Student: What are we starting from?

Target, a TfoX/Sxy family protein from Alphaproteobacteria: MAPSADFLAFLKDQLRGLGHITTRRMFSGAGLYCDGLIFALILRDTLYFKVDDGNRQAYEAEGLEPFTYEARGRKVRIGAYWQVPERLFDDPDEMLDWARGALAAARRAPAKKKPRAKSKRASG

Starting minibinder: DEDDPKFTKEEAKTMFVIYMYQQIKEGIPISKKEVEKIAKEAEENLKIKGLENVFEESEKEDDEEKYKVTAEKFDEYVEENELLIKQ

The two are predicted to dock like this:
Amino acid sequence: MAPSADFLAFLKDQLRGLGHITTRRMFSGAGLYCDGLIFALILRDTLYFKVDDGNRQAYEAEGLEPFTYEARGRKVRIGAYWQVPERLFDDPDEMLDWARGALAAARRAPAKKKPRAKSKRASG
Amino acid sequence: DEDDPKFTKEEAKTMFVIYMYQQIKEGIPISKKEVEKIAKEAEENLKIKGLENVFEESEKEDDEEKYKVTAEKFDEYVEENELLIKQ
Repeated sequence: MAPSADFLAFLKDQLRGLGHITTRRMFSGAGLYCDGLIFALILRDTLYFKVDDGNRQAYEAEGLEPFTYEARGRKVRIGAYWQVPERLFDDPDEMLDWARGALAAARRAPAKKKPRAKSKRASG
Repeated sequence: DEDDPKFTKEEAKTMFVIYMYQQIKEGIPISKKEVEKIAKEAEENLKIKGLENVFEESEKEDDEEKYKVTAEKFDEYVEENELLIKQ
């Protein structure tokens, strides 16, 4: 089920201190972007933040795990995205702080060079 | 609203994988209309086809056809489409 407009507006308002946030919908969910970098996902009313070695310990201290599925001998783990603690929805300052950690993780990600639309090499 | 605020293929794949495995894990039936929308988005953003065939009809709820996906059906689909699943 797609996230409601009210839920997205709520999150964008709570996270205004991060910068200009845009959203894009896909797969009955949404991605949240700041500075052209995706830092959060919303899927089935669950908010996930981007995580790397720099902010993982905070999630582990909360007893959280990355998205994981394991069945029929198949293991799927999306180590880059973890569900946020639910308590953050009641604490805008802390929610913003955790979002800053997610954006920092997005900035630290190896440069996944998006094709630069401006520069098309001439055939040589 | 950035110059070009769209999902990269990798980002779309991540959302797709999370969505599909949540559907499998939760087992919550979805409408035919939702199946068709998800399949169209997968074709447009990941260039994979036939996702509708992975969903199988479940029992009707409120006179509406509902669909579910199983791990077995999705595993076959992933292999056929060379979809990479992150570790």

Tutor: The binder's first helix lies across the target's strands. Binder M15 meets target G29, A30 and L41, while I18 meets target L43, F67 and I78. Binder F16, Y19 and the second helix surround the target's F27, and binder Q23 and E26 engage its R44. All structures and effects here are computed, not measured.

Student: What does Y19A+Y21V+L84A do?

Tutor: It is a predicted loss. Binder Y19 rests against target F27 and S28, whereas alanine only grazes F27 and L43. V21 keeps target F67 and Y69 but misses V76, and position 84 has no stable contact either way. Removing both rings probably leaves these surfaces less well covered.

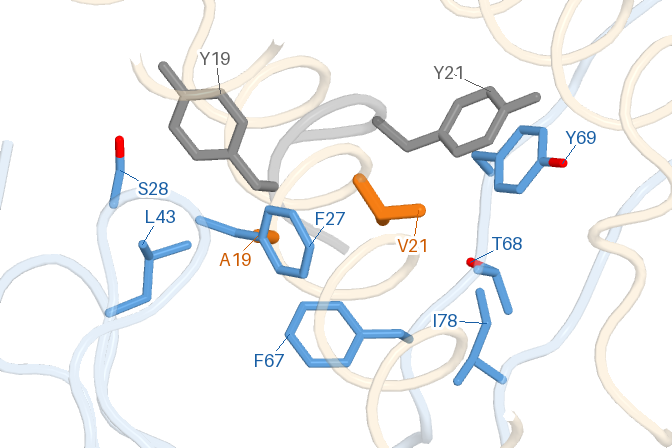
Y21V and Y19A near target F27, S28, F67 and Y69, with old side chains gray, new ones orange and target residues blue. Only one of the repeated predictions is pictured each time, with dashes for its possible hydrogen bonds; the text counts only contacts that most of the models share.

Student: And D3P+T8S+M15W?

Tutor: Predicted affinity is lower. The binder's W15 adds target M26, F27 and G31 to methionine's contacts and hydrogen-bonds to the M26 backbone. However, binder F7 loses target G31, and E11 loses its bond to target Y33. The large ring may crowd its neighbours. Positions 3 and 8 contribute little contact.

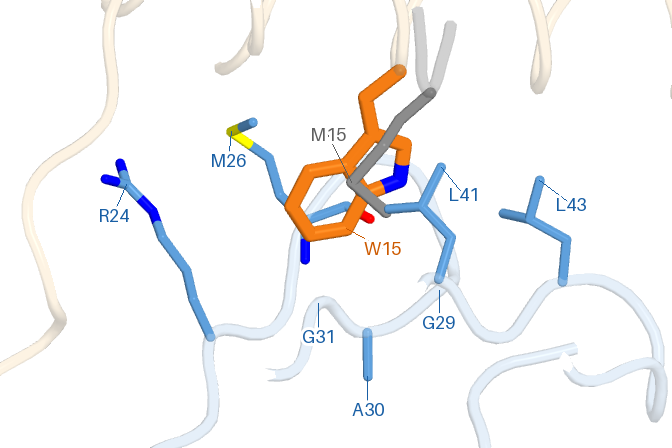
M15W with target M26, G29, A30, G31 and L41.

Student: What about T8S+M15W+I38L?

Tutor: This variant is expected to reduce affinity. W15 makes the same backbone bond, and binder L38 touches target F27 as isoleucine does. Again F7 and E11 lose their contacts with target G31 and Y33, and binder P5 loses its backbone bond to target R24. Tryptophan may fit poorly beside F7.

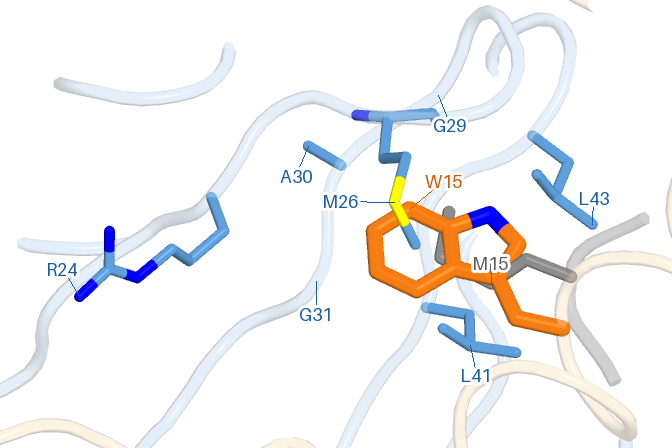
M15W among target R24, M26, G31 and L41.

Student: How does F7I+E26H+D75F fare?

Tutor: It is expected to hurt. The smaller I7 keeps target R24 and M26 but gives up G31, Y33 and I38. Binder H26 loses the salt bridge to target R44, and F75 trades bridges to target R72 and R74 for contact with Y69 and A71. Any of these could be costly.

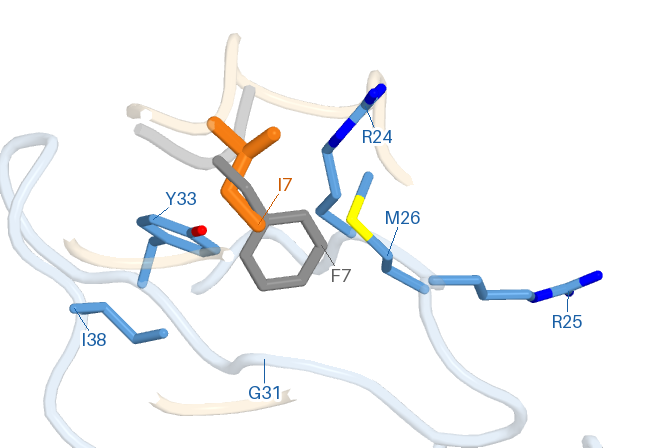
F7I with target R24, M26, G31, Y33 and I38.

Student: What happens with P5L+I18M+Q22K?

Tutor: That is a predicted gain, and it becomes the parent sequence. Binder M18 keeps isoleucine's partners and also reaches target L41, Y48 and Y81. A long, flexible side chain plausibly fills this hydrophobic hollow better. K22 retains the hydrogen bond to target Y48 and adds L43, while L5 keeps the backbone bond to target R24. The credit cannot be divided among them.

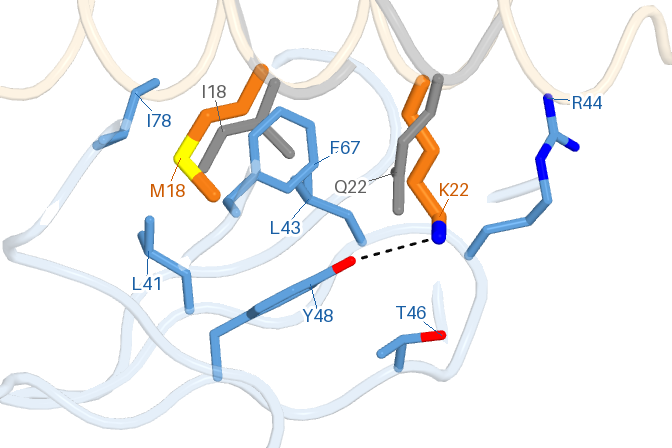
I18M and Q22K with target L41, L43, Y48, F67 and I78.

Student: And E10L+E26D+E34K?

Tutor: Predicted affinity falls. Binder D26 still bridges to target R44, and positions 10 and 34 hardly touch the target. But binder K22 loses its bond to target Y48 and sits close to the like-charged R44, which may be the cost.

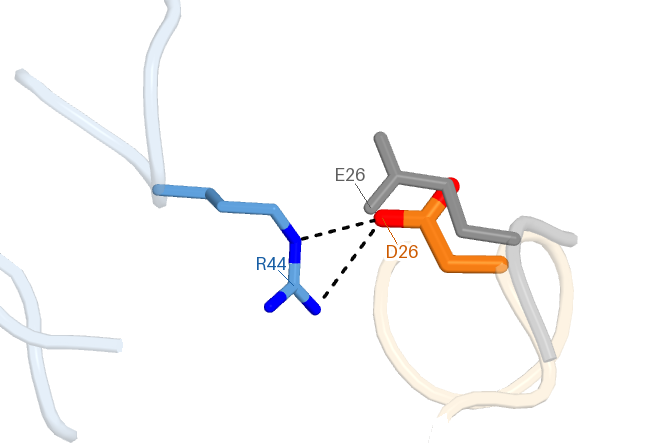
E26D beside target R44.

Student: What does Q23W+E34T+N45F give?

Tutor: A large predicted loss. Binder W23 leans on target R44 without glutamine's hydrogen bond, and binder I28 loses that arginine. F45 adds target F27 to M26, but binder I38 loses F27. T34 makes no stable contact. Bulky rings may be displacing useful neighbours at these edges.

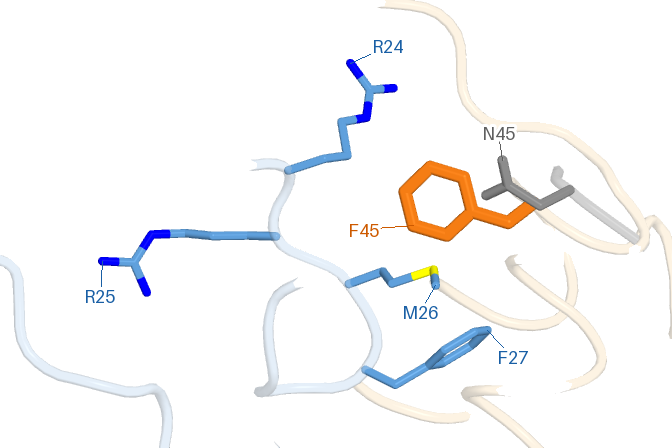
N45F near target M26 and F27.

Student: How about Y19W+K22R+E41D?

Tutor: It is expected to reduce affinity sharply. Binder W19 bonds to the backbone of target F27 but leaves S28. R22 bonds to target T46 and the L43 backbone instead of Y48, and the shorter D41 no longer reaches target M26. Even chemically similar replacements rearrange the contacts, and the new bonds apparently do not compensate.

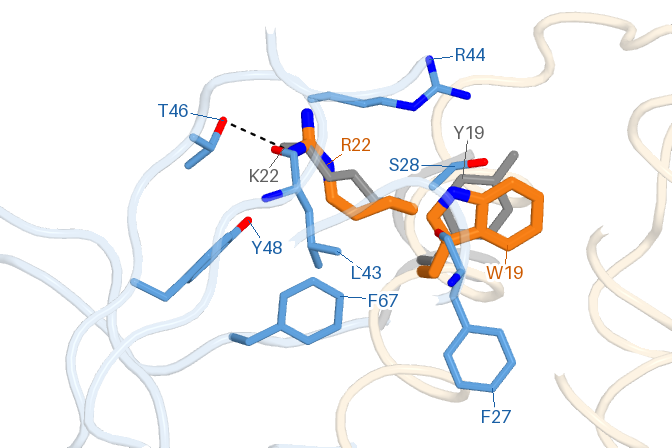
K22R and Y19W with target F27, S28, L43, T46 and Y48.

Student: What about F7I+T8S+M15W?

Tutor: This is expected to enhance affinity, so it becomes the parent sequence. Binder W15 bonds to the backbone of target M26 and spreads over M26, F27, A30, G31, I38 and L41. I7 withdraws to target M26 alone, and S8 has no lasting contact.

The earlier tryptophan variants retain F7, which also reaches target G31, so shrinking it may make room for the indole ring. That is an inference, since this variant also carries L5, M18 and K22.

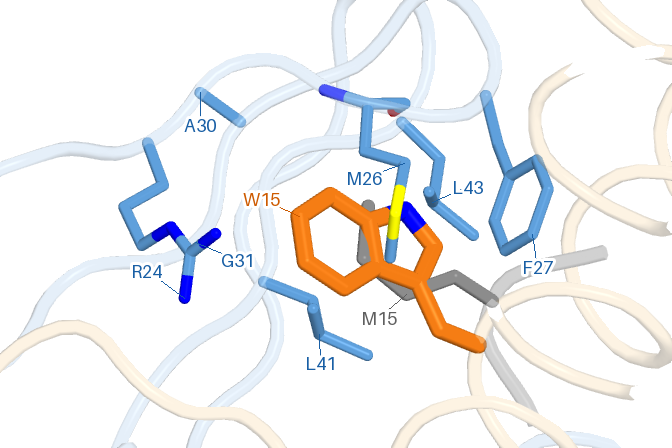
M15W with target M26, F27, A30, G31 and L41.

Student: And E2D+K6P+E76D?

Tutor: Predicted affinity is essentially unchanged, and the parent sequence stays. Binder D2 bonds to target T23, P6's backbone bonds to target Y33, and D76 bridges to target R72. Meanwhile, binder E79 loses contact with R72, and Q87 loses its bond to target R77. Extra peripheral bonds need not bring a net benefit.

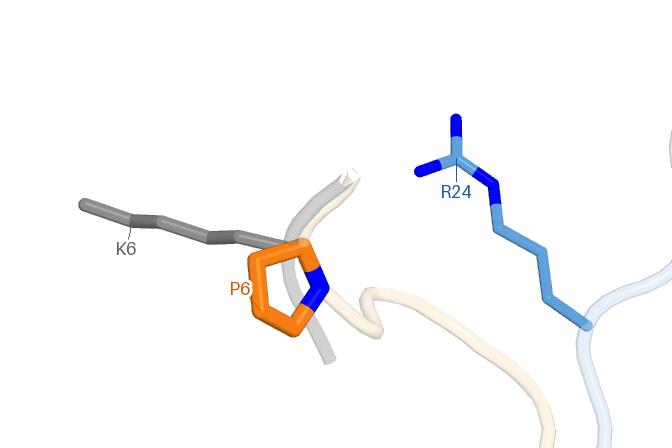
K6P near target R24.

Student: What comes of W15M+Y21S+E26H?

Tutor: Predicted affinity is much lower. Binder M15 gives up the backbone bond to target M26, along with F27, G31 and I38. S21 still touches target Y69 and adds F67, while H26 lets go of target R44. With the small I7 alongside, methionine may leave the site underfilled.

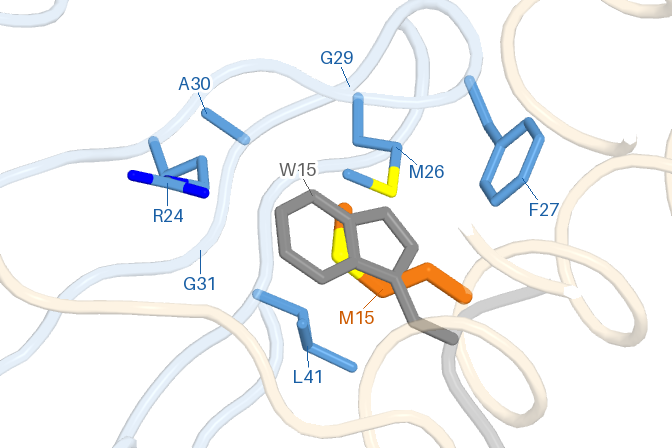
W15M with target M26, F27, G31 and L41.

Student: And Y19A+Y21S+E26H?

Tutor: There is no appreciable predicted change, so the parent sequence is kept. Binder A19 only brushes target F27 and L43, S21 touches target F67 and Y69, and H26 meets target R44 without a salt bridge. Both tyrosines and that bridge seem dispensable here, though new contacts from binder L5 to target T22, T23 and R24 may compensate. The previous variant shares Y21S+E26H, which points to W15M as its main liability.

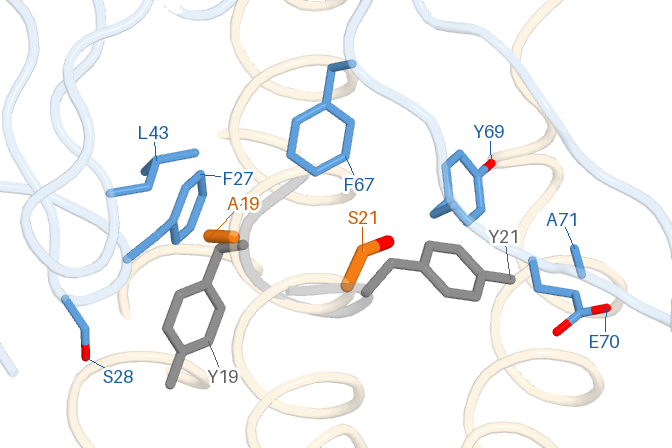
Y21S and Y19A with target F27, S28, F67 and Y69.

Student: What does D1Y+Q23L+E26D do?

Tutor: It is expected to hurt. Binder L23 cannot hydrogen-bond to target R44 as glutamine does, and the shorter D26 loses that arginine. Binder K22 also loses its bond to target Y48, while Y1 makes no stable contact. Weakening this whole polar cluster may matter more than losing the salt bridge alone.

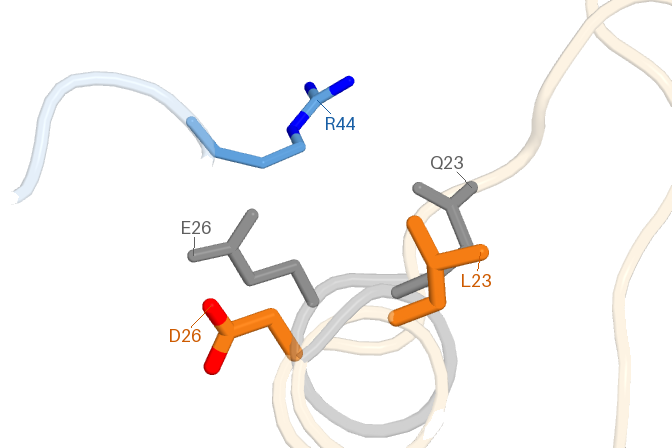
E26D and Q23L beside target R44.

Student: How does W15Y+F16I+Y19I fare?

Tutor: It is a large predicted loss. Binder Y15 keeps the backbone bond to target M26 but loses F27, A30, G31 and I38. I16 and I19 both still touch target F27, yet the binder shifts and K22 loses its bond to target Y48. Keeping a hydrogen bond seems insufficient when the surrounding shape changes.

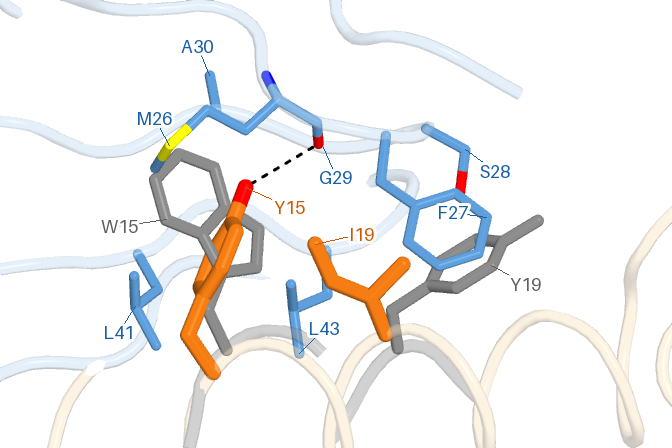
W15Y and Y19I with target M26, F27, A30, L41 and L43.

Student: And W15M+Y19M+K22Q?

Tutor: Predicted affinity drops steeply. Binder M15 again lacks the backbone bond and misses target G31 and I38, while M19 keeps target F27 but not S28. Q22 scarcely reaches target F67 and loses lysine's bonds to T46 and Y48. Undoing W15 and K22 together probably loosens the helix at both places.

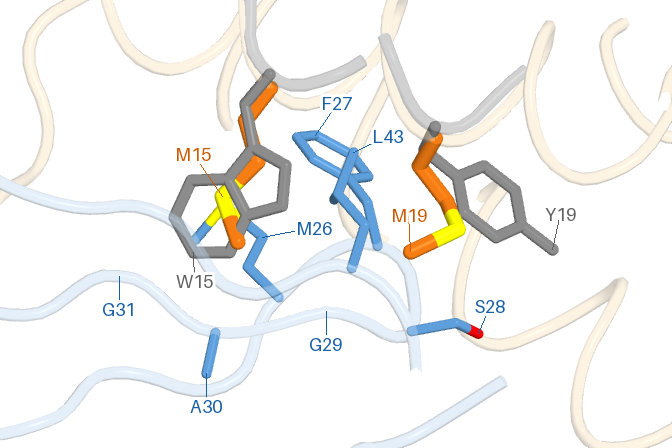
W15M and Y19M with target M26, F27, S28 and G31.

Student: What about W15I+M18A+Q23M?

Tutor: This is expected to hurt badly. Binder I15 retains only target F27 and L41, and A18 loses target L41, Y48 and Y81. M23 leaves target R44, and binder E26 loses its salt bridge there. Smaller side chains at 15 and 18 likely leave gaps in the hydrophobic centre.

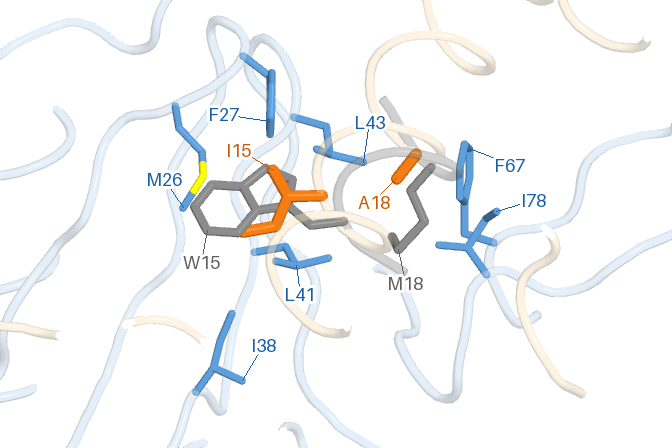
W15I and M18A with target M26, F27, L41, L43 and I78.

Student: And I7V+W15Y+M18F?

Tutor: Another large predicted loss. Binder Y15 now bonds to the backbone of target A30 and I42 instead of M26, and misses G31 and I38. F18 keeps methionine's partners except target Y81, and V7 touches target R24 and M26. Contacts remain plentiful, so they do not readily explain the size of the loss.

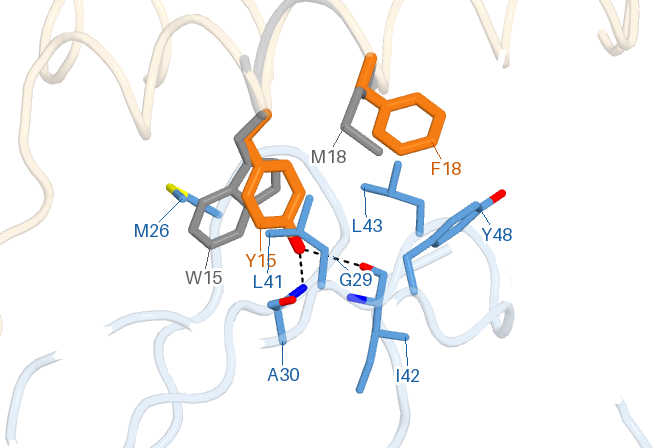
W15Y and M18F with target M26, A30, L41, I42 and Y48.

Student: Which design comes out best?

Tutor: The one carrying P5L+F7I+T8S+M15W+I18M+Q22K. Its modelled interface is confident, and its predicted affinity is far higher than the starting design's.

Final sequence: DEDDLKISKEEAKTWFVMYMYKQIKEGIPISKKEVEKIAKEAEENLKIKGLENVFEESEKEDDEEKYKVTAEKFDEYVEENELLIKQ

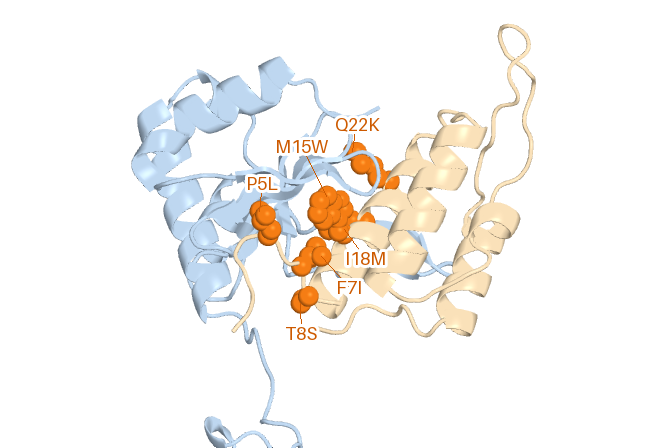
The final complex, with the target pale blue, the binder pale orange and side chains that differ from the start as orange spheres.

Student: So what does this target want from a binder?

Tutor: The predictions favor a helix anchored at binder positions 15, 18 and 22. At 15, they favor tryptophan, covering the target's M26 to L41 patch and bonding to the M26 backbone, paired with isoleucine rather than phenylalanine at 7. At 18, flexible methionine suits the hollow lined by target L41, L43, Y48, F67, I78 and Y81. At 22, lysine reaches target T46 and Y48, and glutamine beside it at 23 bonds to target R44. Binder F16 and E41 stay against target F27, while positions 19, 21 and 26 appear more tolerant.

The predictions disfavor replacing W15 once it has room, putting alanine or phenylalanine at 18, and placing hydrophobic residues at 23, although each was tested alongside other mutations. Fit at the centre appears to matter more than extra bonds at the edges.